Mutations in a minibinder against Termititenax Cas2

Target, the CRISPR-associated endoribonuclease Cas2: MGWFLVCFDLPTNNKKERRNAYRFRRHLLKQGYSMVQQSIYSRSYYNAERAEQFIKDIKVSAPTDGNIQMLTLTEQQWQQIVHIGNSGYQNSKYKQEPAQPTTKQIAFW

Starting binder, 89 residues: SGAEFYLYLFNLFQKEGGDANAAKKVLLRLLREIEKNASPELKKKIEELMEKIKKIGGEDALEIFFQVLEARSPEEVIKIIEKLLEEAN

Structure prediction before any mutation:
């Protein structure tokens, strides 16, 4: 059992590019991927045969004018991912202040 | 996470069915939230944008939603919606 991370940077400068980008994101979701971050999607795979099928799917579904990378992780590597949050607390716990609107927090709330 | 507003919007979109109607609902909800802290001039613009979003086609709604996920501020949300609504017609 393992995990894919699909990481991408797709152009969105015109209507065609925006359409290609949103269609690829929806395709990943339809194929069982989950959004980890804005341009990083993840999915588990059961075995090497399934992994090959998912890799092939990405190769044929990817837009031609973007950068897309797939990373494979073992279950252990997946479990060892270090999560570092930016939850609006920019300082240590001892300097907690009331959350104030920031450009990123407003966009993410 | 709590800092990941776009994940919140995306999760809401999925809960609403992950289709064009979901995109419209989430966009309208987002604009109403921005409107709460907006100046009177901006509130008027936001209300005009909301009426236009109700009328656009489904593909345009999806394009706008996924572009809005990349916004970094309420001002960017407004600019993206305004620009893409102009391109839709």
């Amino acid at each position: 059992m393992g995990w894919f991370l699909v990481c991408f940077d797709l152009p969105t400068n015109n209507k065609k590019e925006r359409r290609n980008a949103y269609r690829f994101r929806r395709h990943l979701l339809k194929q069982g991927y989950s959004m980890v971050q804005q341009s990083i999607y993840s999915r588990s795979y059961y075995n090497a045969e399934r992994a090959e099928q998912f890799i092939k799917d990405i190769k044929v579904s990817a837009p031609t004018d973007g950068n897309i990378q797939m990373l494979t992780l073992t279950e252990q590597q997946w479990q060892q991912i270090v999560h570092i949050g930016n939850s609006g607390y920019q300082n240590s716990k001892y300097k907690q202040e009331p959350a104030q609107p920031t450009t990123k927090q407003i966009a993410f709330w | 996470s709590g800092a990941e507003f776009y994940l919140y919007l995306f999760n809401l979109f999925q809960k609403e069915g992950g289709d064009a109607n979901a995109a419209k609902k989430v966009l309208l909800r987002l604009l109403r939230e921005i409107e709460k802290n907006a100046s009177p001039e901006l509130k008027k613009k936001i209300e005009e944008l909301m009426e236009k979003i109700k009328k656009i086609g489904g593909e345009d709604a999806l394009e706008i939603f996924f572009q809005v996920l990349e916004a970094r501020s309420p001002e960017e949300v407004i600019k993206i919606i305004e620009k893409l609504l102009e391109e839709a017609n």

Binder helix 4 lies against a basic target helix bearing K15, R18, R19, Y22, R23, R25 and R26, while helix 5 also reaches target R18. Binder helix 1 meets target L29, M35, Q37 and Q38, along with the terminal aromatics F108 and W109. All structures and effects on binding are computed predictions, not measurements. Each design mutates the best binder so far, called the reference, and is compared with it.

(1) The mutation is F5Y, and predicted binding holds. Tyrosine rests against target F108 and W109 as phenylalanine does, and binder L30 gains contact with target F108. The shared aromatic ring appears sufficient, and the reference stays.

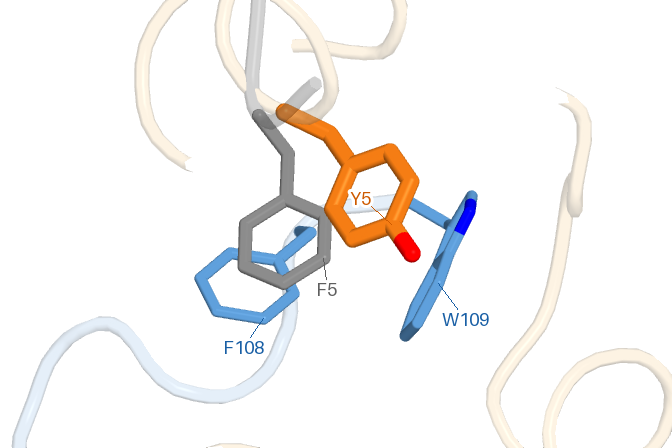
F5Y near target F108 and W109 (blue), with the old side chain gray, the new one orange and the old binder laid onto the new pose. The close-ups each come from a single predicted structure, whose polar contacts are dashed; only those that persist from model to model count as bonds in the text.

(2) According to the prediction, E33N binds about as well as the reference. The helix 2 glutamate has no stable target partner, and asparagine only grazes target W109. The binder shifts and its F5 leaves target F108. The mutation is not kept.

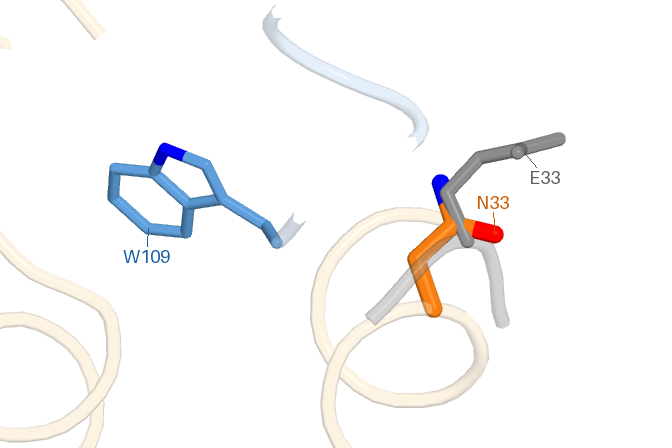
E33N with target W109.

(3) Following F10K and F66Y, the binder is predicted to bind more weakly. In the reference, F10 covers target L29 and M35, while F66 lies against target Y22, R25 and R26. The variant cannot be placed reliably. Added polarity may disturb either patch, and both mutations are dropped.

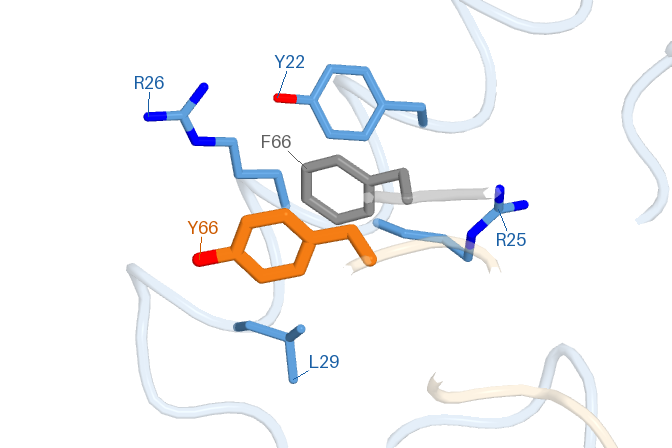
F66Y with target Y22, R25, R26 and L29.

(4) Against the reference, E4Y with Q67N is predicted to leave binding about unchanged. Beforehand, E4 has no lasting contact and Q67 touches target T12 and R18. The new pose is uncertain, so contacts cannot explain this tolerance. Neither mutation is retained.

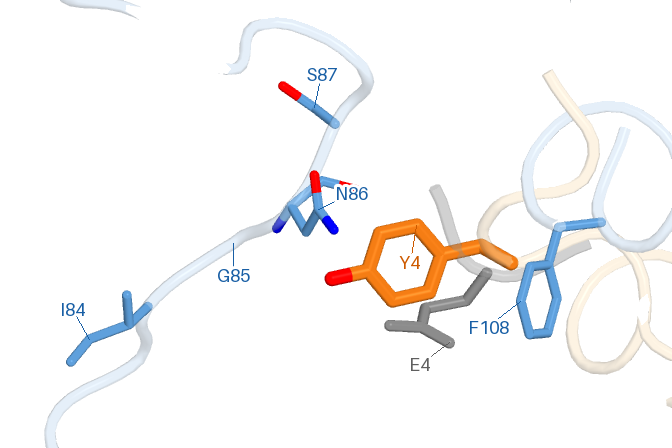
E4Y laid onto the earlier pose, near target N86, S87 and F108.

(5) For E59N with L69D, computed binding weakens. Asparagine removes the charge that pairs E59 with target R19 and R23, and aspartate replaces a leucine joined to target Q38 by a backbone hydrogen bond. Without a dependable pose, the cause stays open. The reference stands.

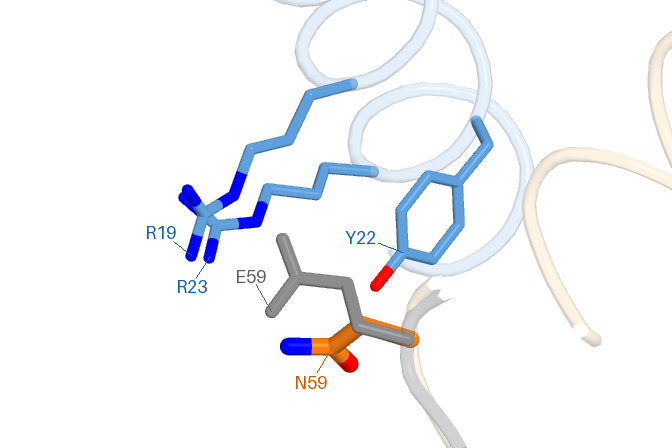
E59N laid onto the earlier pose, near target R19, Y22 and R23.

(6) The mutations are F10L and L69T, and predicted binding holds. L10 keeps target M35 but loses L29, while T69 hydrogen-bonds to target R25 in place of Q38. In the shifted pose, binder F66 gains a backbone hydrogen bond with target R25, and binder F5 leaves target F108. Gains may offset losses, and the pair is set aside.

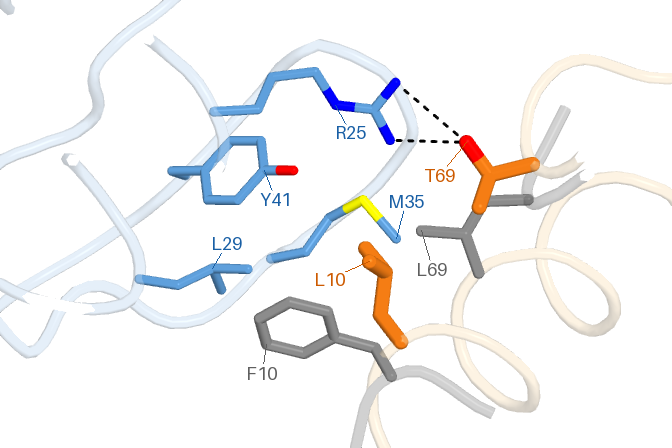
F10L and L69T with target R25, L29, M35 and Y41.

(7) According to the prediction, E33K with L62K binds worse than the reference. E33 has no regular partner, whereas L62 sits against target Y22 and R26. Lysine beside that arginine could be repelled, although no reliable pose confirms this. Both mutations are discarded.

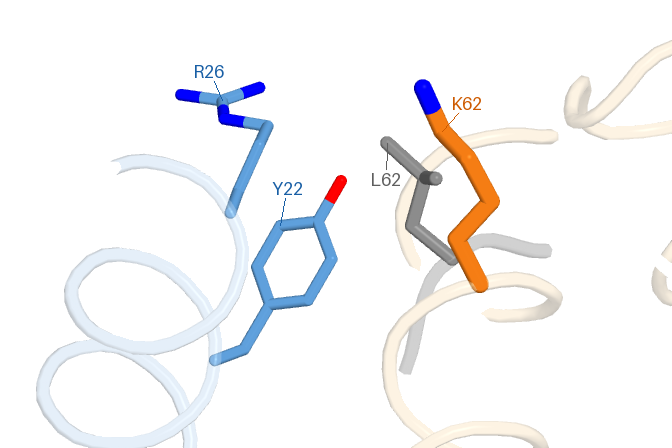
L62K with target Y22 and R26.

(8) Following E59D and E63K, modelled binding is weaker. In the reference, E59 pairs with target R19 and R23, and E63 pairs with target K15 while touching Y22. Shortening one acid and reversing the other's charge plausibly spoils the match to this basic helix, but the new geometry is unresolved. The reference stays.

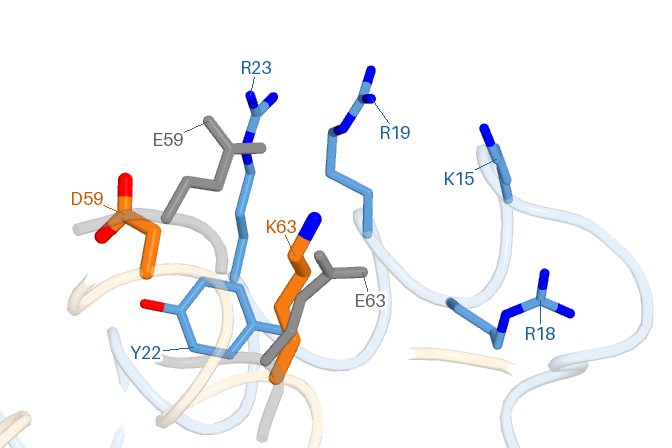
E59D and E63K with target K15, R18, R19, Y22 and R23.

(9) Against the reference, R29E with E63D is predicted to give a better binder. The shorter D63 keeps target Y22 and moves its salt bridge from target K15 to R18. Binder E70 loses its bridge to target R25, and binder L84 leaves target R18. Binder position 29 makes no steady contact either way, though added negative charge may suit the basic site. The two effects are inseparable, and this design becomes the reference.

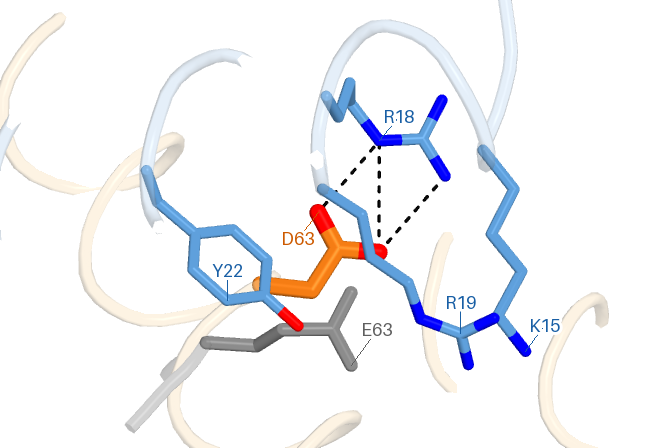
E63D with target K15, R18, R19 and Y22.

(10) For S73D, predicted binding strength falls sharply. This loop serine only brushes target W109, and the variant has no trustworthy pose, so contacts do not explain the size of the loss. Serine is retained.

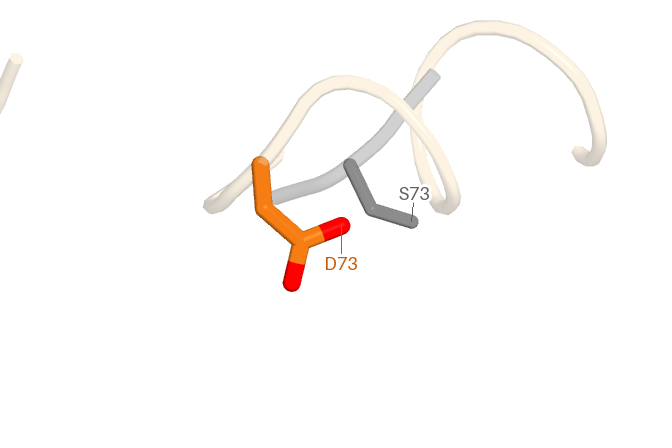
S73D, with no target residue near enough to be drawn.

(11) The mutations are Y8N and Q67N, and predicted binding worsens. In the reference, Y8 leans on target I106 and Q67 on target R18, but the variant's placement is uncertain. Since Q67N is tolerated in design 4, loss of the ring is the likelier cause, though the backgrounds differ. Neither is kept.

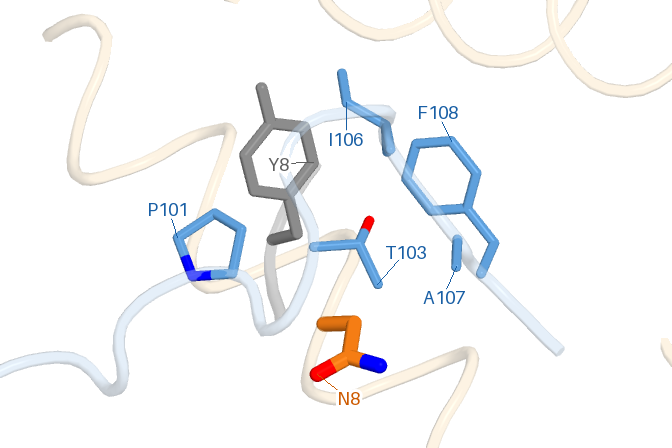
Y8N with target P101, I106 and F108.

(12) According to the prediction, E4T with L30S binds worse than the reference. E4 scarcely reaches target Q105, whereas L30 in helix 2 lies against target W109. A small polar serine may cover that tryptophan poorly, but the variant's contacts are unresolved. The pair is dropped.

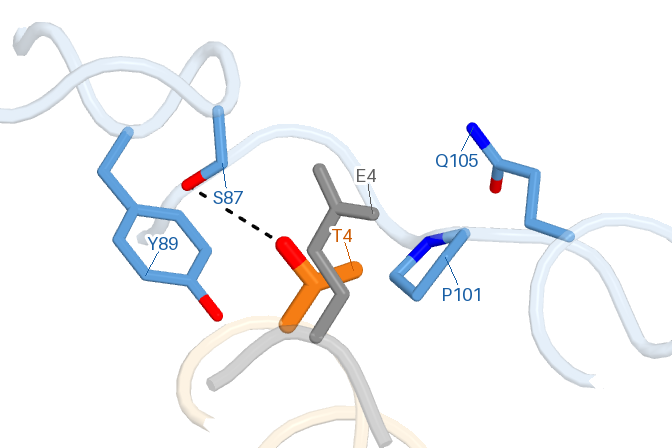
E4T with target S87, Y89, P101 and Q105.

(13) Following E70F and V77A, the binder is predicted to bind more strongly. E70 by now only skims target R25 and Q38, while phenylalanine packs against both, plausibly because a ring suits their flat side-chain groups. The smaller A77 in helix 5 still meets target W109. Both enter the reference, with their shares of the gain unknown.

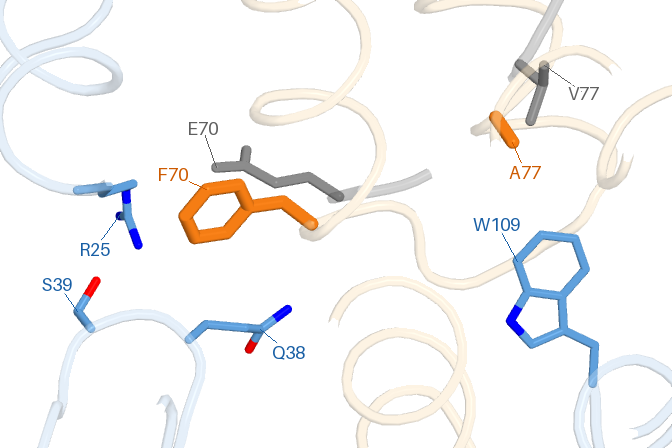
E70F and V77A with target R25, Q38, S39 and W109.

(14) Against the reference, Y8F with L12A is predicted to give a poorer binder. F8 keeps target Q105 but trades P101 and I106 for F108, and binder position 12 has no stable contact in either form. Binder Q14 leaves target L29, and binder L69 loses its backbone hydrogen bond with target Q38. Either mutation might reseat helix 1, and neither is kept.

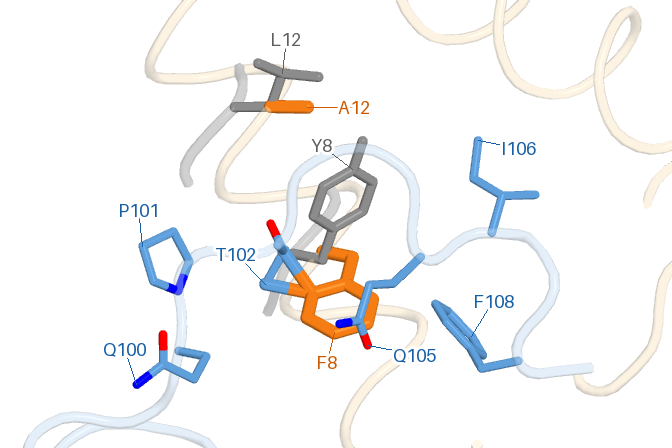
Y8F and L12A with target P101, Q105, I106 and F108.

(15) For L7I with E59M, computed binding drops steeply. In the reference, L7 touches target G88 and Y89, while E59 hydrogen-bonds to target Y22 and forms a salt bridge with R23. Methionine cannot supply that charge, and branched isoleucine may fit helix 1 less well. No reliable pose emerges, and the reference stands.

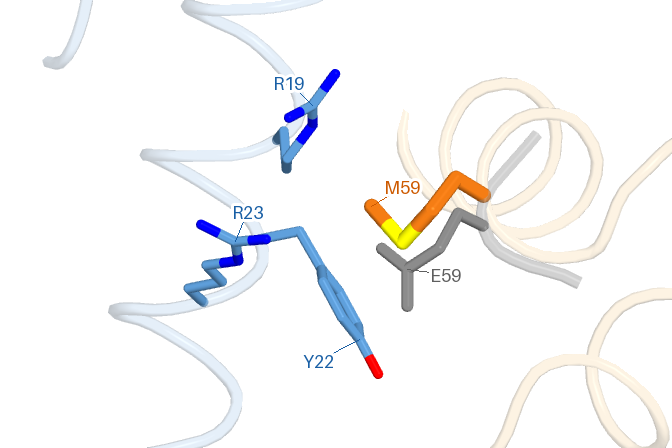
E59M with target R19, Y22 and R23.

(16) The mutation is Q67M, and predicted binding improves. Methionine keeps glutamine's contact with target R18 and adds T12, although binder Q14 leaves target L29. A flexible nonpolar chain probably suits the threonine methyl and the arginine's aliphatic stem. This design becomes the reference.

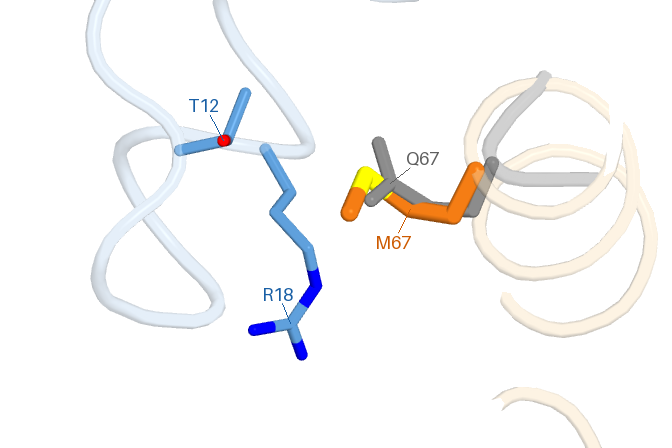
Q67M with target T12 and R18.

(17) According to the prediction, F10M binds better than the reference. Methionine covers the same target residues, L29 and M35, so its flexibility may help by letting helix 1 settle. Binder E4, L7 and Y8 gain target F108, M35 and T102, respectively. Binder F5 leaves target F108, and binder R72 loses a backbone hydrogen bond with target W109. F10M is carried forward.

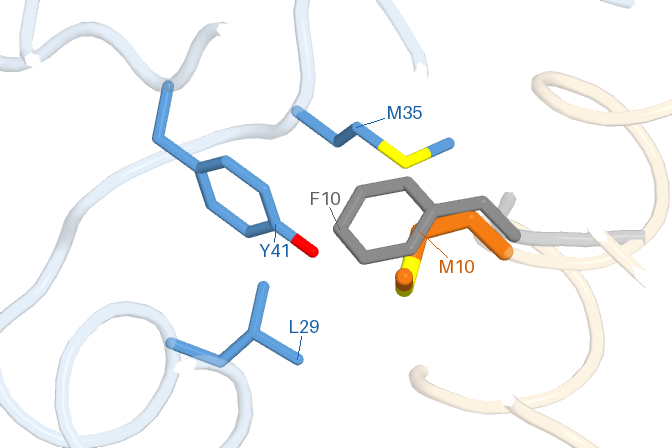
F10M with target L29, M35 and Y41.

(18) Following E87S, the binder is predicted to bind far more weakly. Serine loses the salt bridge from helix 5 to target R18, and the pose shifts. Binder Y6 moves from target Q37 and Q38 to R25, binder M10 reaches target Y22, and binder E4 leaves target F108. The bridge appears to orient the binder, and E87 stays.

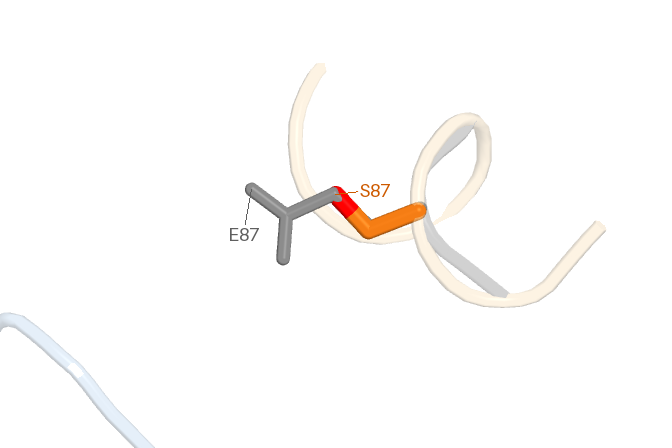
E87S, with the old binder laid onto the new pose and no target residue near enough to be drawn.

The best overall is design 17, which carries F10M, R29E, E63D, Q67M, E70F and V77A and is predicted to bind far better than the starting binder.

Final sequence: SGAEFYLYLMNLFQKEGGDANAAKKVLLELLREIEKNASPELKKKIEELMEKIKKIGGEDALDIFFMVLFARSPEEAIKIIEKLLEEAN

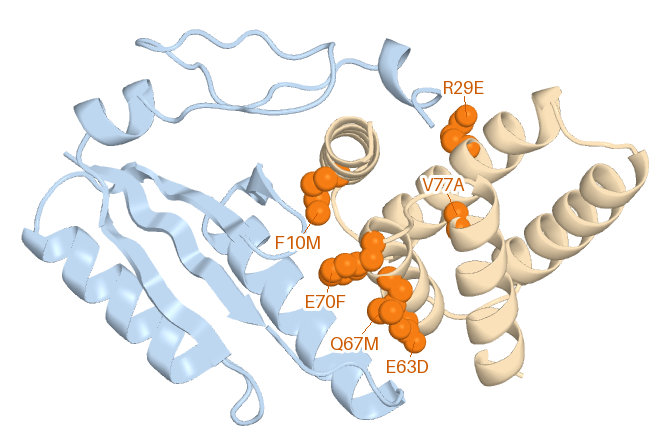
The final complex, with the target pale blue, the binder pale orange and side chains that differ from the start as orange spheres.

The predictions favor acids facing the target's basic helix: binder E87 and D63 at R18, and binder E59 at Y22 and R23. Of these, only E87 is tested alone. Beside them, nonpolar packing is favored, with binder M67 on target T12 and R18, binder L62, F66 and F70 across target Y22, R25 and R26, and binder M10 on target L29 and M35. At the target's tail, binder Y8 meets P101 and I106, while binder F5, L30 and A77 surround W109. The predictions argue most clearly against removing the acid at binder position 87 or placing aspartate at 73. Paired mutations also caution against lysine at 10, 62 or 63, uncharged residues at 59, and small polar residues at 8 or 30.